A proline, set between two phenylalanines in a loop, marks the site studied here on a DUF2267 domain-containing protein from Actinomycetes. The binder is a nanobody. Every structure and binding outcome described is computed, and none is measured.

Target sequence: MTPTGYPAFDSTLKKTNGILKQIERSYSWPKERRNQSYAALRVVLHTLRDRLTVEEAAQLSAQLPLLVRGIYFEGWDPSKVPIKMHRDDFLRRIRDDFPFELPDGIERLVGTTLEALRRHVTVGEWNDVRASLPKDLVAILP

Starting nanobody: QVQLVESGGGLVQAGGSLRLSCAASGSIIGKSASGWYRQAPGKQRELVAAILIDGLISYADSVKGRFTLSRDNAKNTVYLQMNSLKPEDTAVYYCNVQWYRGYWGQGTQVTVSS

Modelled complex:
């Protein structure tokens, strides 16, 4: 039994930590750098969310683990979406809001984070998200 | 090109306070992540505090509760209020702004004597 004893809370904590660990393993980051993997998850979620229409953003959110959904919606302003983004704009917005140094640039981090997220979303919903994006941006979605 | 000018460093006794300022040459504070790193002799540069575009602030565990990051978008300036300073806070402090790429100030020395 986990410390909370409430399965839904324990499940979303496990799933969220699993996403963070997947990012950390790809970079060989120790657990002390969890603030870095959290920042990566947060900025990628927010940039993707802001590229989507309100309807598309809501549909994707329904697939996310409960805690990840909370992170996804933090600070969201639906009156200003969708923000038009092709590949370079998408990557730039993430880079501009990621405060940690990366030796190999932001694109690998984005790809790693999206791969970790994809595992929690149905194939159908992931394909719907891909279908809503410009071709050059779709190329960075796994 | 972005230029960052740091000020406010110096020598202070343990338990004291300092306020660091970083003024940017362009209107970029609030449009990108910005904050402070520090580097002690023989150590790698580490993040002290960063403020994200939407105002969310991240602190290193070692400074939480003692340091406060803030920004003034109209003055294009980011501040680091450092209270309850310890000798282990001794380092060169660098302002950082992530506008299209990382920009760094020249560094300002903070020395905390015991």
């Amino acid at each position: 039994m986990t410390p909370t004893g409430y399965p839904a809370f324990d499940s979303t904590l496990k799933k969220t930590n699993g996403i963070l660990k997947q990012i950390e393993r790809s970079y060989s980051w120790p657990k002390e750098r969890r603030n870095q993997s959290y920042a990566a998850l947060r900025v990628v979620l927010h940039t993707l969310r802001d590229r989507l229409t309100v309807e598309e953003a809501a549909q994707l959110s329904a697939q996310l683990p409960l805690l990840v959904r909370g992170i996804y919606f933090e600070g969201w302003d639906p009156s200003k979406v969708p923000i038009k983004m092709h590949r370079d704009d998408f990557l730039r917005r993430i880079r501009d809001d990621f405060p940690f140094e990366l030796p190999d640039g932001i694109e690998r981090l984005v790809g790693t984070t999206l791969e970790a997220l994809r595992r929690h979303v149905t194939v159908g919903e992931w394909n719907d998200v891909r279908a809503s994006l410009p071709k050059d941006l779709v190329a960075i979605l796994p | 090109q972005v230029q960052l000018v740091e000020s406010g460093g110096g020598l202070v006794q343990a338990g004291g306070s300092l306020r660091l300022s970083c003024a940017a040459s362009g209107s970029i504070i609030g449009k990108s992540a910005s904050g402070w790193y520090r580097q002690a002799p023989g150590k790698q540069r580490e993040l002290v505090a960063a403020i994200l575009i939407d105002g969310l602030i991240s602190y290193a565990d070692s400074v939480k509760g003692r340091f406060t990051l803030s920004r003034d978008n109209a003055k294009n300036t980011v501040y680091l209020q450092m209270n309850s300073l310890k000798p282990e806070d001794t380092a060169v402090y660098y302002c950082n702004v992530q506008w299209y790429r990382g920009y760094w100030g020249q560094g300002t020395q903070v020395t905390v004597s015991s």

Numbering runs sequentially along each chain, without an antibody scheme. Initially, binder Ala33, Ala50 and Leu52 rest against that proline, target Pro99, while binder Arg45 and Asp54 form salt bridges with target Glu101 and Arg42, respectively. Every replacement is made in the working design, the best nanobody so far.

Problem: What does phenylalanine in place of Leu52, in CDR2, do?

Solution: The mutant is predicted to bind far better and becomes the working design. Leucine touches only target Pro99, whereas phenylalanine also reaches Ala39, Val43 and Asp97. The ring probably fills a largely nonpolar space between helix and loop. Binder Gln98 also gains a hydrogen bond to target Arg95.

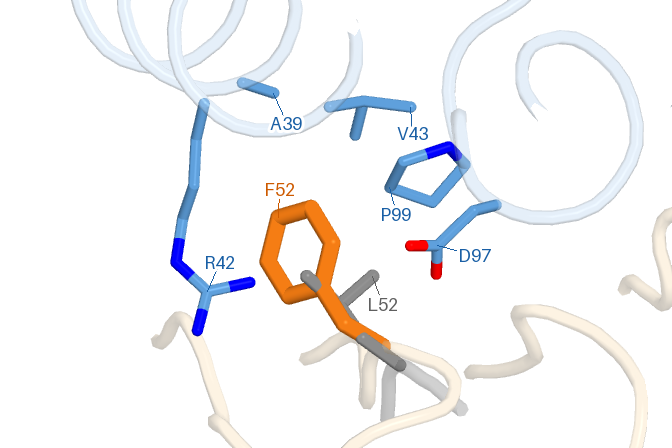
Phenylalanine (orange) in place of Leu52 (gray), with target Ala39, Val43, Asp97 and Pro99 in blue. Here and below, any dashes link polar atoms that lie close in one sampled model; a bond that most other predictions lack is treated as absent in the text.

Problem: How does asparagine in place of Ala33, in CDR1, fare with isoleucine in place of Phe52?

Solution: The pair badly underperforms in silico. In the working design, Ala33 lies against target Asp97 and Pro99 and shares a backbone hydrogen bond with Asp96. The mutant cannot be placed reliably, so crowding there and loss of the ring both remain possible causes.

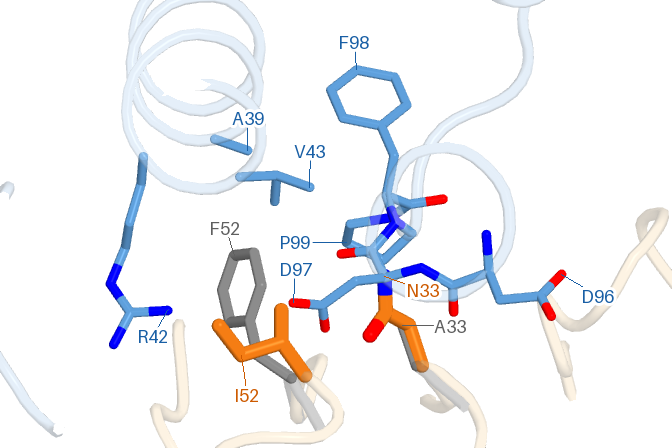
Asparagine in place of Ala33 and isoleucine in place of Phe52, overlaid on the earlier pose near target Val43, Asp97 and Pro99.

Problem: What follows from tryptophan in place of Asn96, in CDR3?

Solution: It is expected to hurt. Asparagine only grazes target Pro99, and tryptophan packs against it. However, binder Gln98 trades its hydrogen bond to target Arg95 for one to the Phe98 backbone, and binder Ser32 meets target Asp96. The bulky ring may be displacing its neighbors.

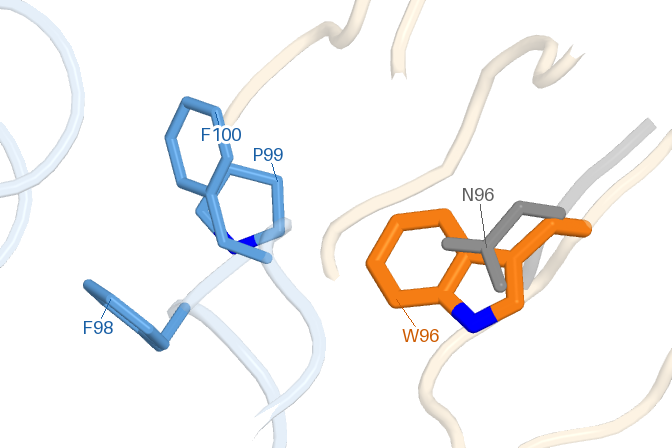
Tryptophan in place of Asn96, beside target Phe98, Pro99 and Phe100.

Problem: What about lysine in place of Tyr100, also in CDR3?

Solution: This mutant is inferior by the score. Lysine still lies along target Arg92 and keeps the backbone hydrogen bond to target Asp96, but tyrosine's hydrogen bond to Arg92 is gone. Positive charge beside an arginine is a plausible cost.

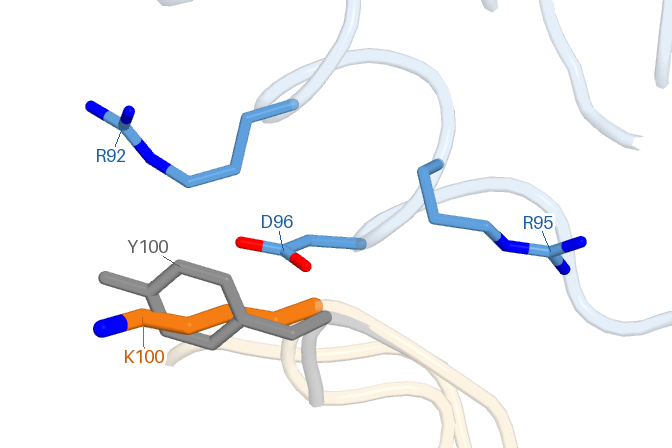
Lysine in place of Tyr100, with target Arg92, Arg95 and Asp96.

Problem: How does tyrosine in place of Ala33 compare?

Solution: It is predicted to bind far worse, and no dependable pose emerges. Alanine sits where the two backbones meet, which probably leaves no room for a ring.

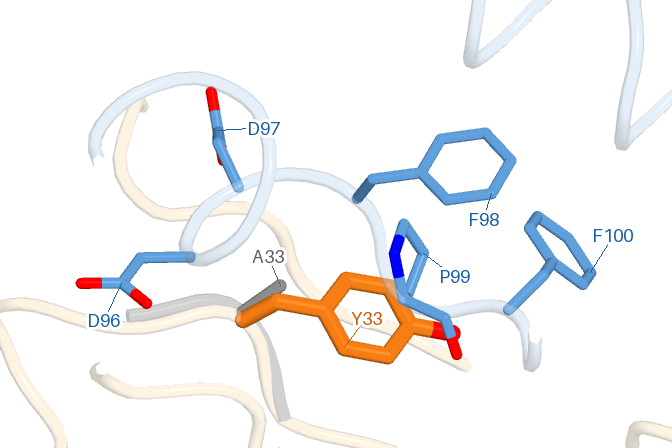
Tyrosine in place of Ala33, overlaid on the earlier pose near target Asp96, Asp97 and Pro99.

Problem: What comes of phenylalanine in place of Ile53, in CDR2, plus methionine in place of Tyr100?

Solution: Together they are expected to hurt greatly. Both positions keep their backbone hydrogen bonds, but the hydrogen bond to target Arg92 disappears. Despite added CDR1 contacts, binder Phe52, Gln98 and Trp104 lose interactions with target Val43, Arg95 and Glu101, respectively. Neither replacement can be blamed alone.

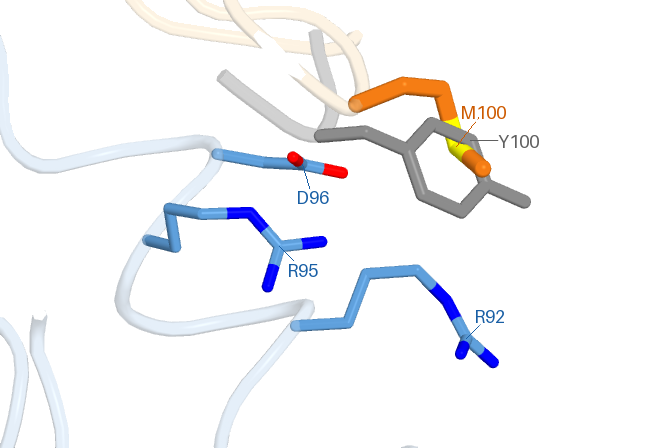
Methionine in place of Tyr100, with target Arg92, Arg95 and Asp96.

Problem: What happens with tyrosine in place of Leu56, in CDR2, and glutamate in place of Arg101, in CDR3?

Solution: The mutant outperforms the working design in silico, and both replacements are carried forward. Tyrosine keeps leucine's contact with target Arg42 and adds target Tyr38, while binder position 101 has no lasting contact before or after. Binder Tyr37 gains packing and a hydrogen bond with target Glu101, and binder Ser32 meets target Asp96. Broader aromatic packing may explain the gain, though the charge reversal could contribute.

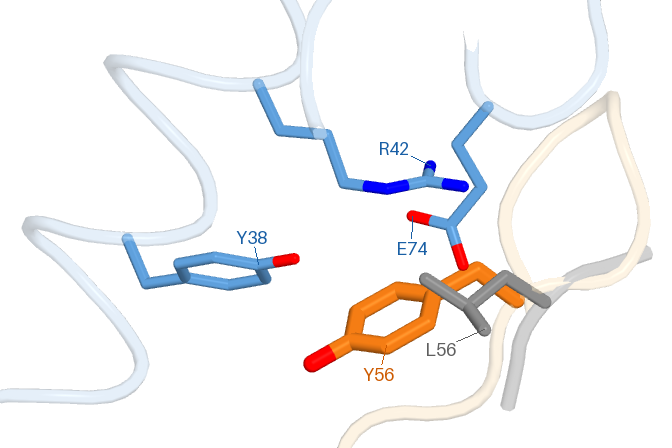
Tyrosine in place of Leu56, with target Tyr38, Arg42 and Glu74.

Problem: What is the effect of aspartate in place of Ser32, in CDR1?

Solution: By the score it is far inferior, with no trustworthy pose. Serine rests against target Asp96, so repulsion between two carboxylates is a likely reason.

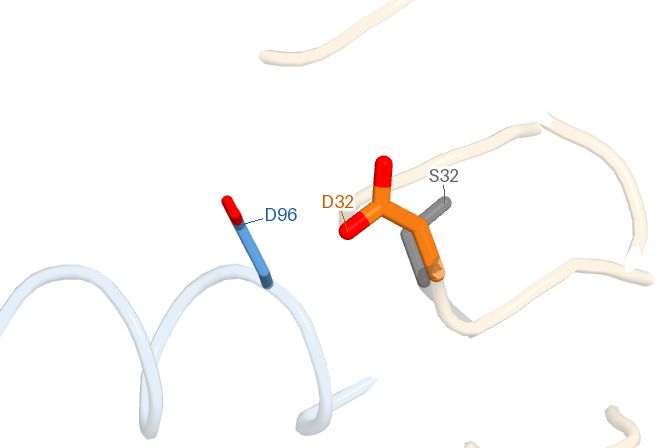
Aspartate in place of Ser32, overlaid on the earlier pose beside target Asp96.

Problem: How does lysine in place of Tyr59, in CDR2, fare?

Solution: Predicted binding is about the same, and tyrosine stays. Either residue merely brushes target Asn35, which suggests a peripheral position.

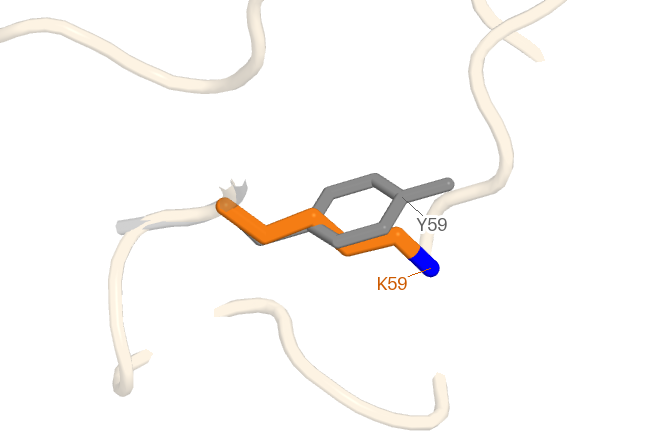
Lysine in place of Tyr59, with no target residue near enough to draw.

Problem: What does glutamine in place of Tyr100 do?

Solution: It is roughly neutral in silico and is not kept. Packing against target Arg92 goes, but the backbone hydrogen bond to target Asp96 survives. In this working design tyrosine already lacks its hydrogen bond to Arg92, so an uncharged substitute may sacrifice little.

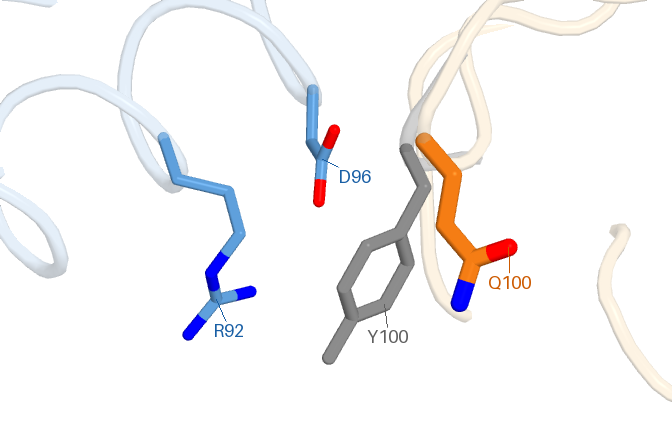
Glutamine in place of Tyr100, with target Arg92 and Asp96.

Problem: What follows from leucine in place of Asn96?

Solution: This replacement is expected to help, and it joins the working design. Leucine packs against target Pro99, which asparagine scarcely reaches, although binder Gln98 gives up its contacts with that proline. Since tryptophan also reaches it, moderate nonpolar bulk seems to be what suits this position.

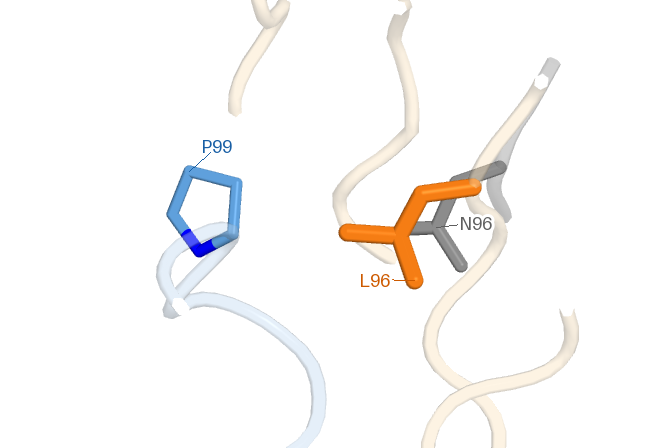
Leucine in place of Asn96, beside target Pro99.

Problem: What about lysine in place of Ile53, with arginine in place of Trp99 in CDR3?

Solution: The mutant is about level by the score, so neither is kept. Arginine forms a salt bridge with target Asp96, which tryptophan hardly contacts. Lysine keeps the backbone hydrogen bond to target Asp97 but loses isoleucine's packing and approaches the like charge of target Arg93. These effects, with mixed shifts elsewhere, may cancel.

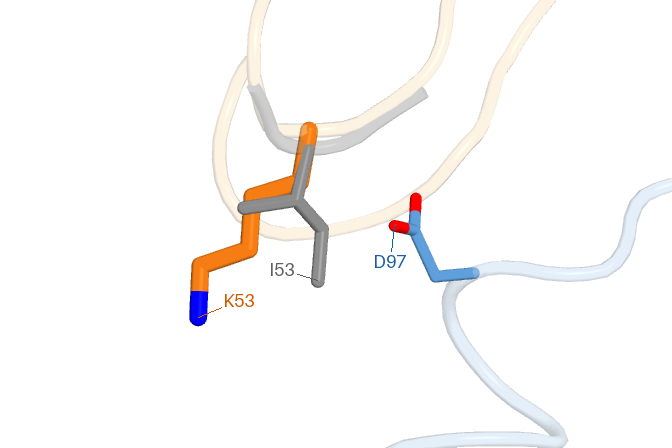
Lysine in place of Ile53, beside target Asp97.

Problem: What happens with glutamine in place of Ser32 and, in CDR2, arginine in place of Ser58?

Solution: The pair is predicted to bind far worse. Glutamine still touches target Asp96. Arginine hydrogen-bonds to target Asn35 and packs against it and Tyr38, where serine offers little. Elsewhere, binder Tyr37 loses its hydrogen bond to target Glu101, and binder Leu96 and Gln98 lose packing on target Pro99 and Asp96. New contacts at the edge may come at the center's expense, but the responsible replacement is unknown.

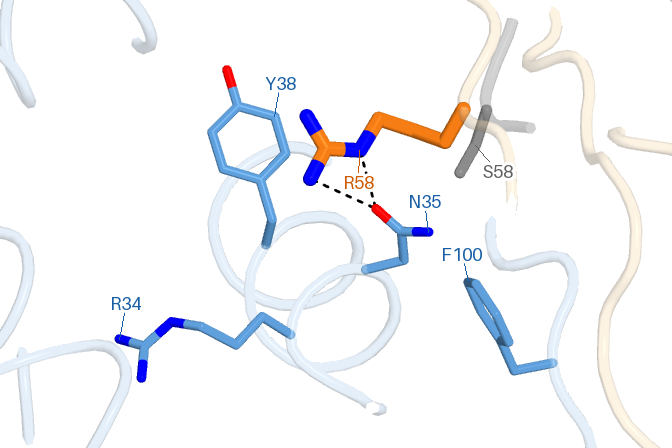
Arginine in place of Ser58, with target Asn35, Tyr38 and Phe100.

Problem: How does alanine in place of Ser32 compare?

Solution: Little change in binding is expected, and serine stays. Alanine preserves the contact with target Asp96, while binder Gln98 adds one with target Arg95. The serine hydroxyl appears dispensable.

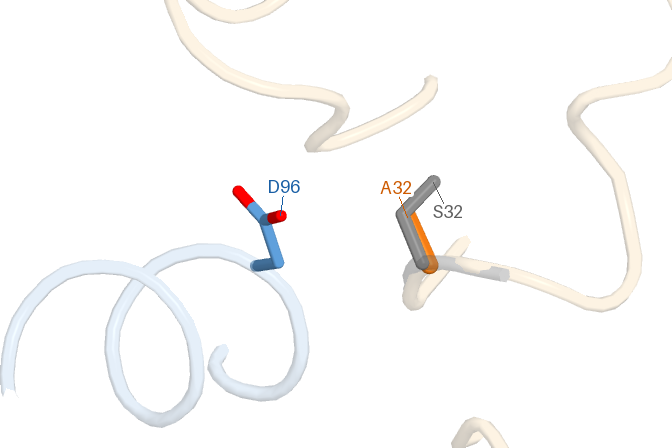
Alanine in place of Ser32, beside target Asp96.

Problem: What comes of asparagine in place of Phe52 plus threonine in place of Tyr100?

Solution: The mutant underperforms heavily in silico, and its placement is uncertain. A small polar residue probably cannot reproduce the ring's packing on target Ala39, Val43 and Pro99, though threonine may share the blame.

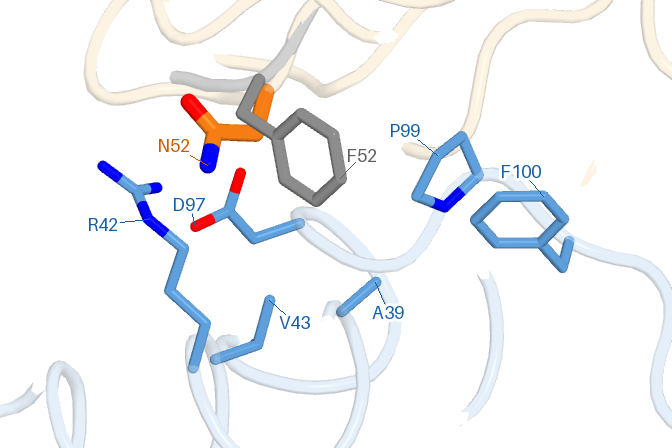
Asparagine in place of Phe52, overlaid on the earlier pose near target Ala39, Val43 and Pro99.

Problem: How does asparagine in place of Ala33 fare with alanine in place of Gln98, in CDR3?

Solution: This combination is far inferior by the score and yields no reliable pose. Asparagine may crowd the backbone pairing, while alanine removes most of a side chain at a position touching target Asp96 and Phe98. The two effects cannot be separated.

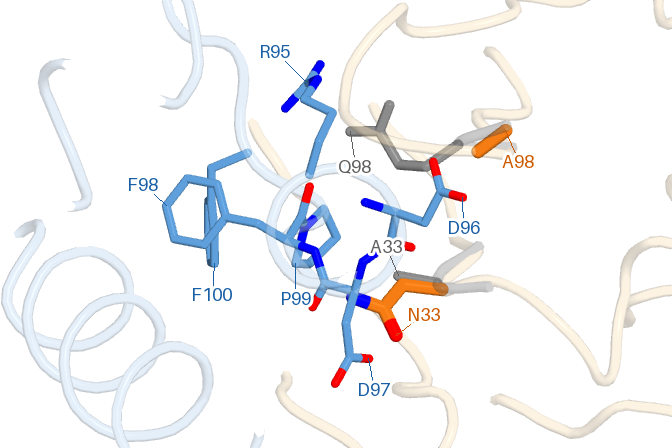
Asparagine in place of Ala33 and alanine in place of Gln98, overlaid on the earlier pose near target Asp96, Phe98 and Pro99.

Problem: What is the effect of lysine in place of Ala33?

Solution: It is expected to hurt severely. No convincing complex is modelled, but like tyrosine, lysine is probably too large for alanine's spot against target Asp97 and Pro99.

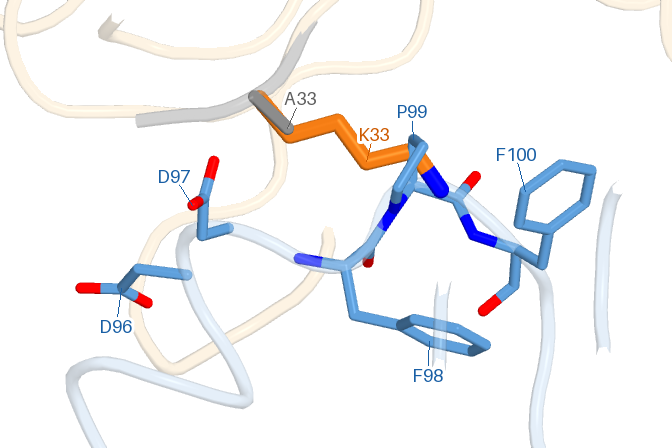
Lysine in place of Ala33, overlaid on the earlier pose near target Asp96, Asp97 and Pro99.

The best design overall carries phenylalanine in place of Leu52, tyrosine in place of Leu56, leucine in place of Asn96 and glutamate in place of Arg101. It is predicted to bind far better than the start, with a confidently modelled interface.

Final nanobody: QVQLVESGGGLVQAGGSLRLSCAASGSIIGKSASGWYRQAPGKQRELVAAIFIDGYISYADSVKGRFTLSRDNAKNTVYLQMNSLKPEDTAVYYCLVQWYEGYWGQGTQVTVSS

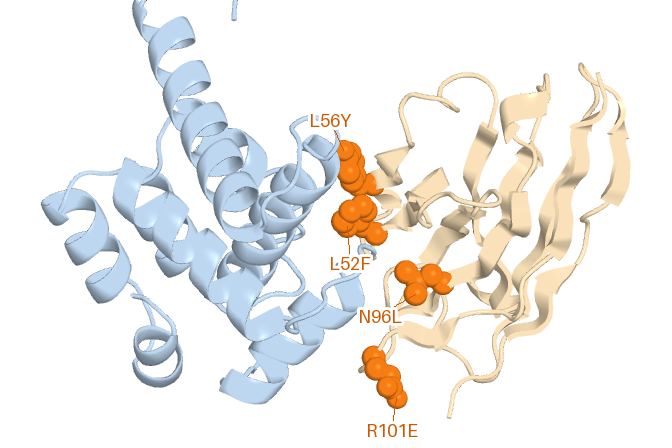
The final complex, with the target pale blue, the binder pale orange and the changed side chains as orange spheres.

The predictions favor close nonpolar packing around target Pro99: a small alanine at binder position 33, a phenylalanine at 52 that also reaches the helix, and a medium-sized leucine at 96. Tyrosine at 56 appears to suit target Tyr38 and Arg42, though it is never tested alone. Around this core lie backbone hydrogen bonds to target Asp96 and Asp97 and salt bridges to target Arg42 and Glu101. Binder position 32 accepts serine or alanine, and 100 accepts tyrosine or glutamine. The predictions argue against larger residues at 33, aspartate at 32, tryptophan at 96, lysine at 100, and combinations that remove the ring at 52 or trade central packing for contacts at the edge.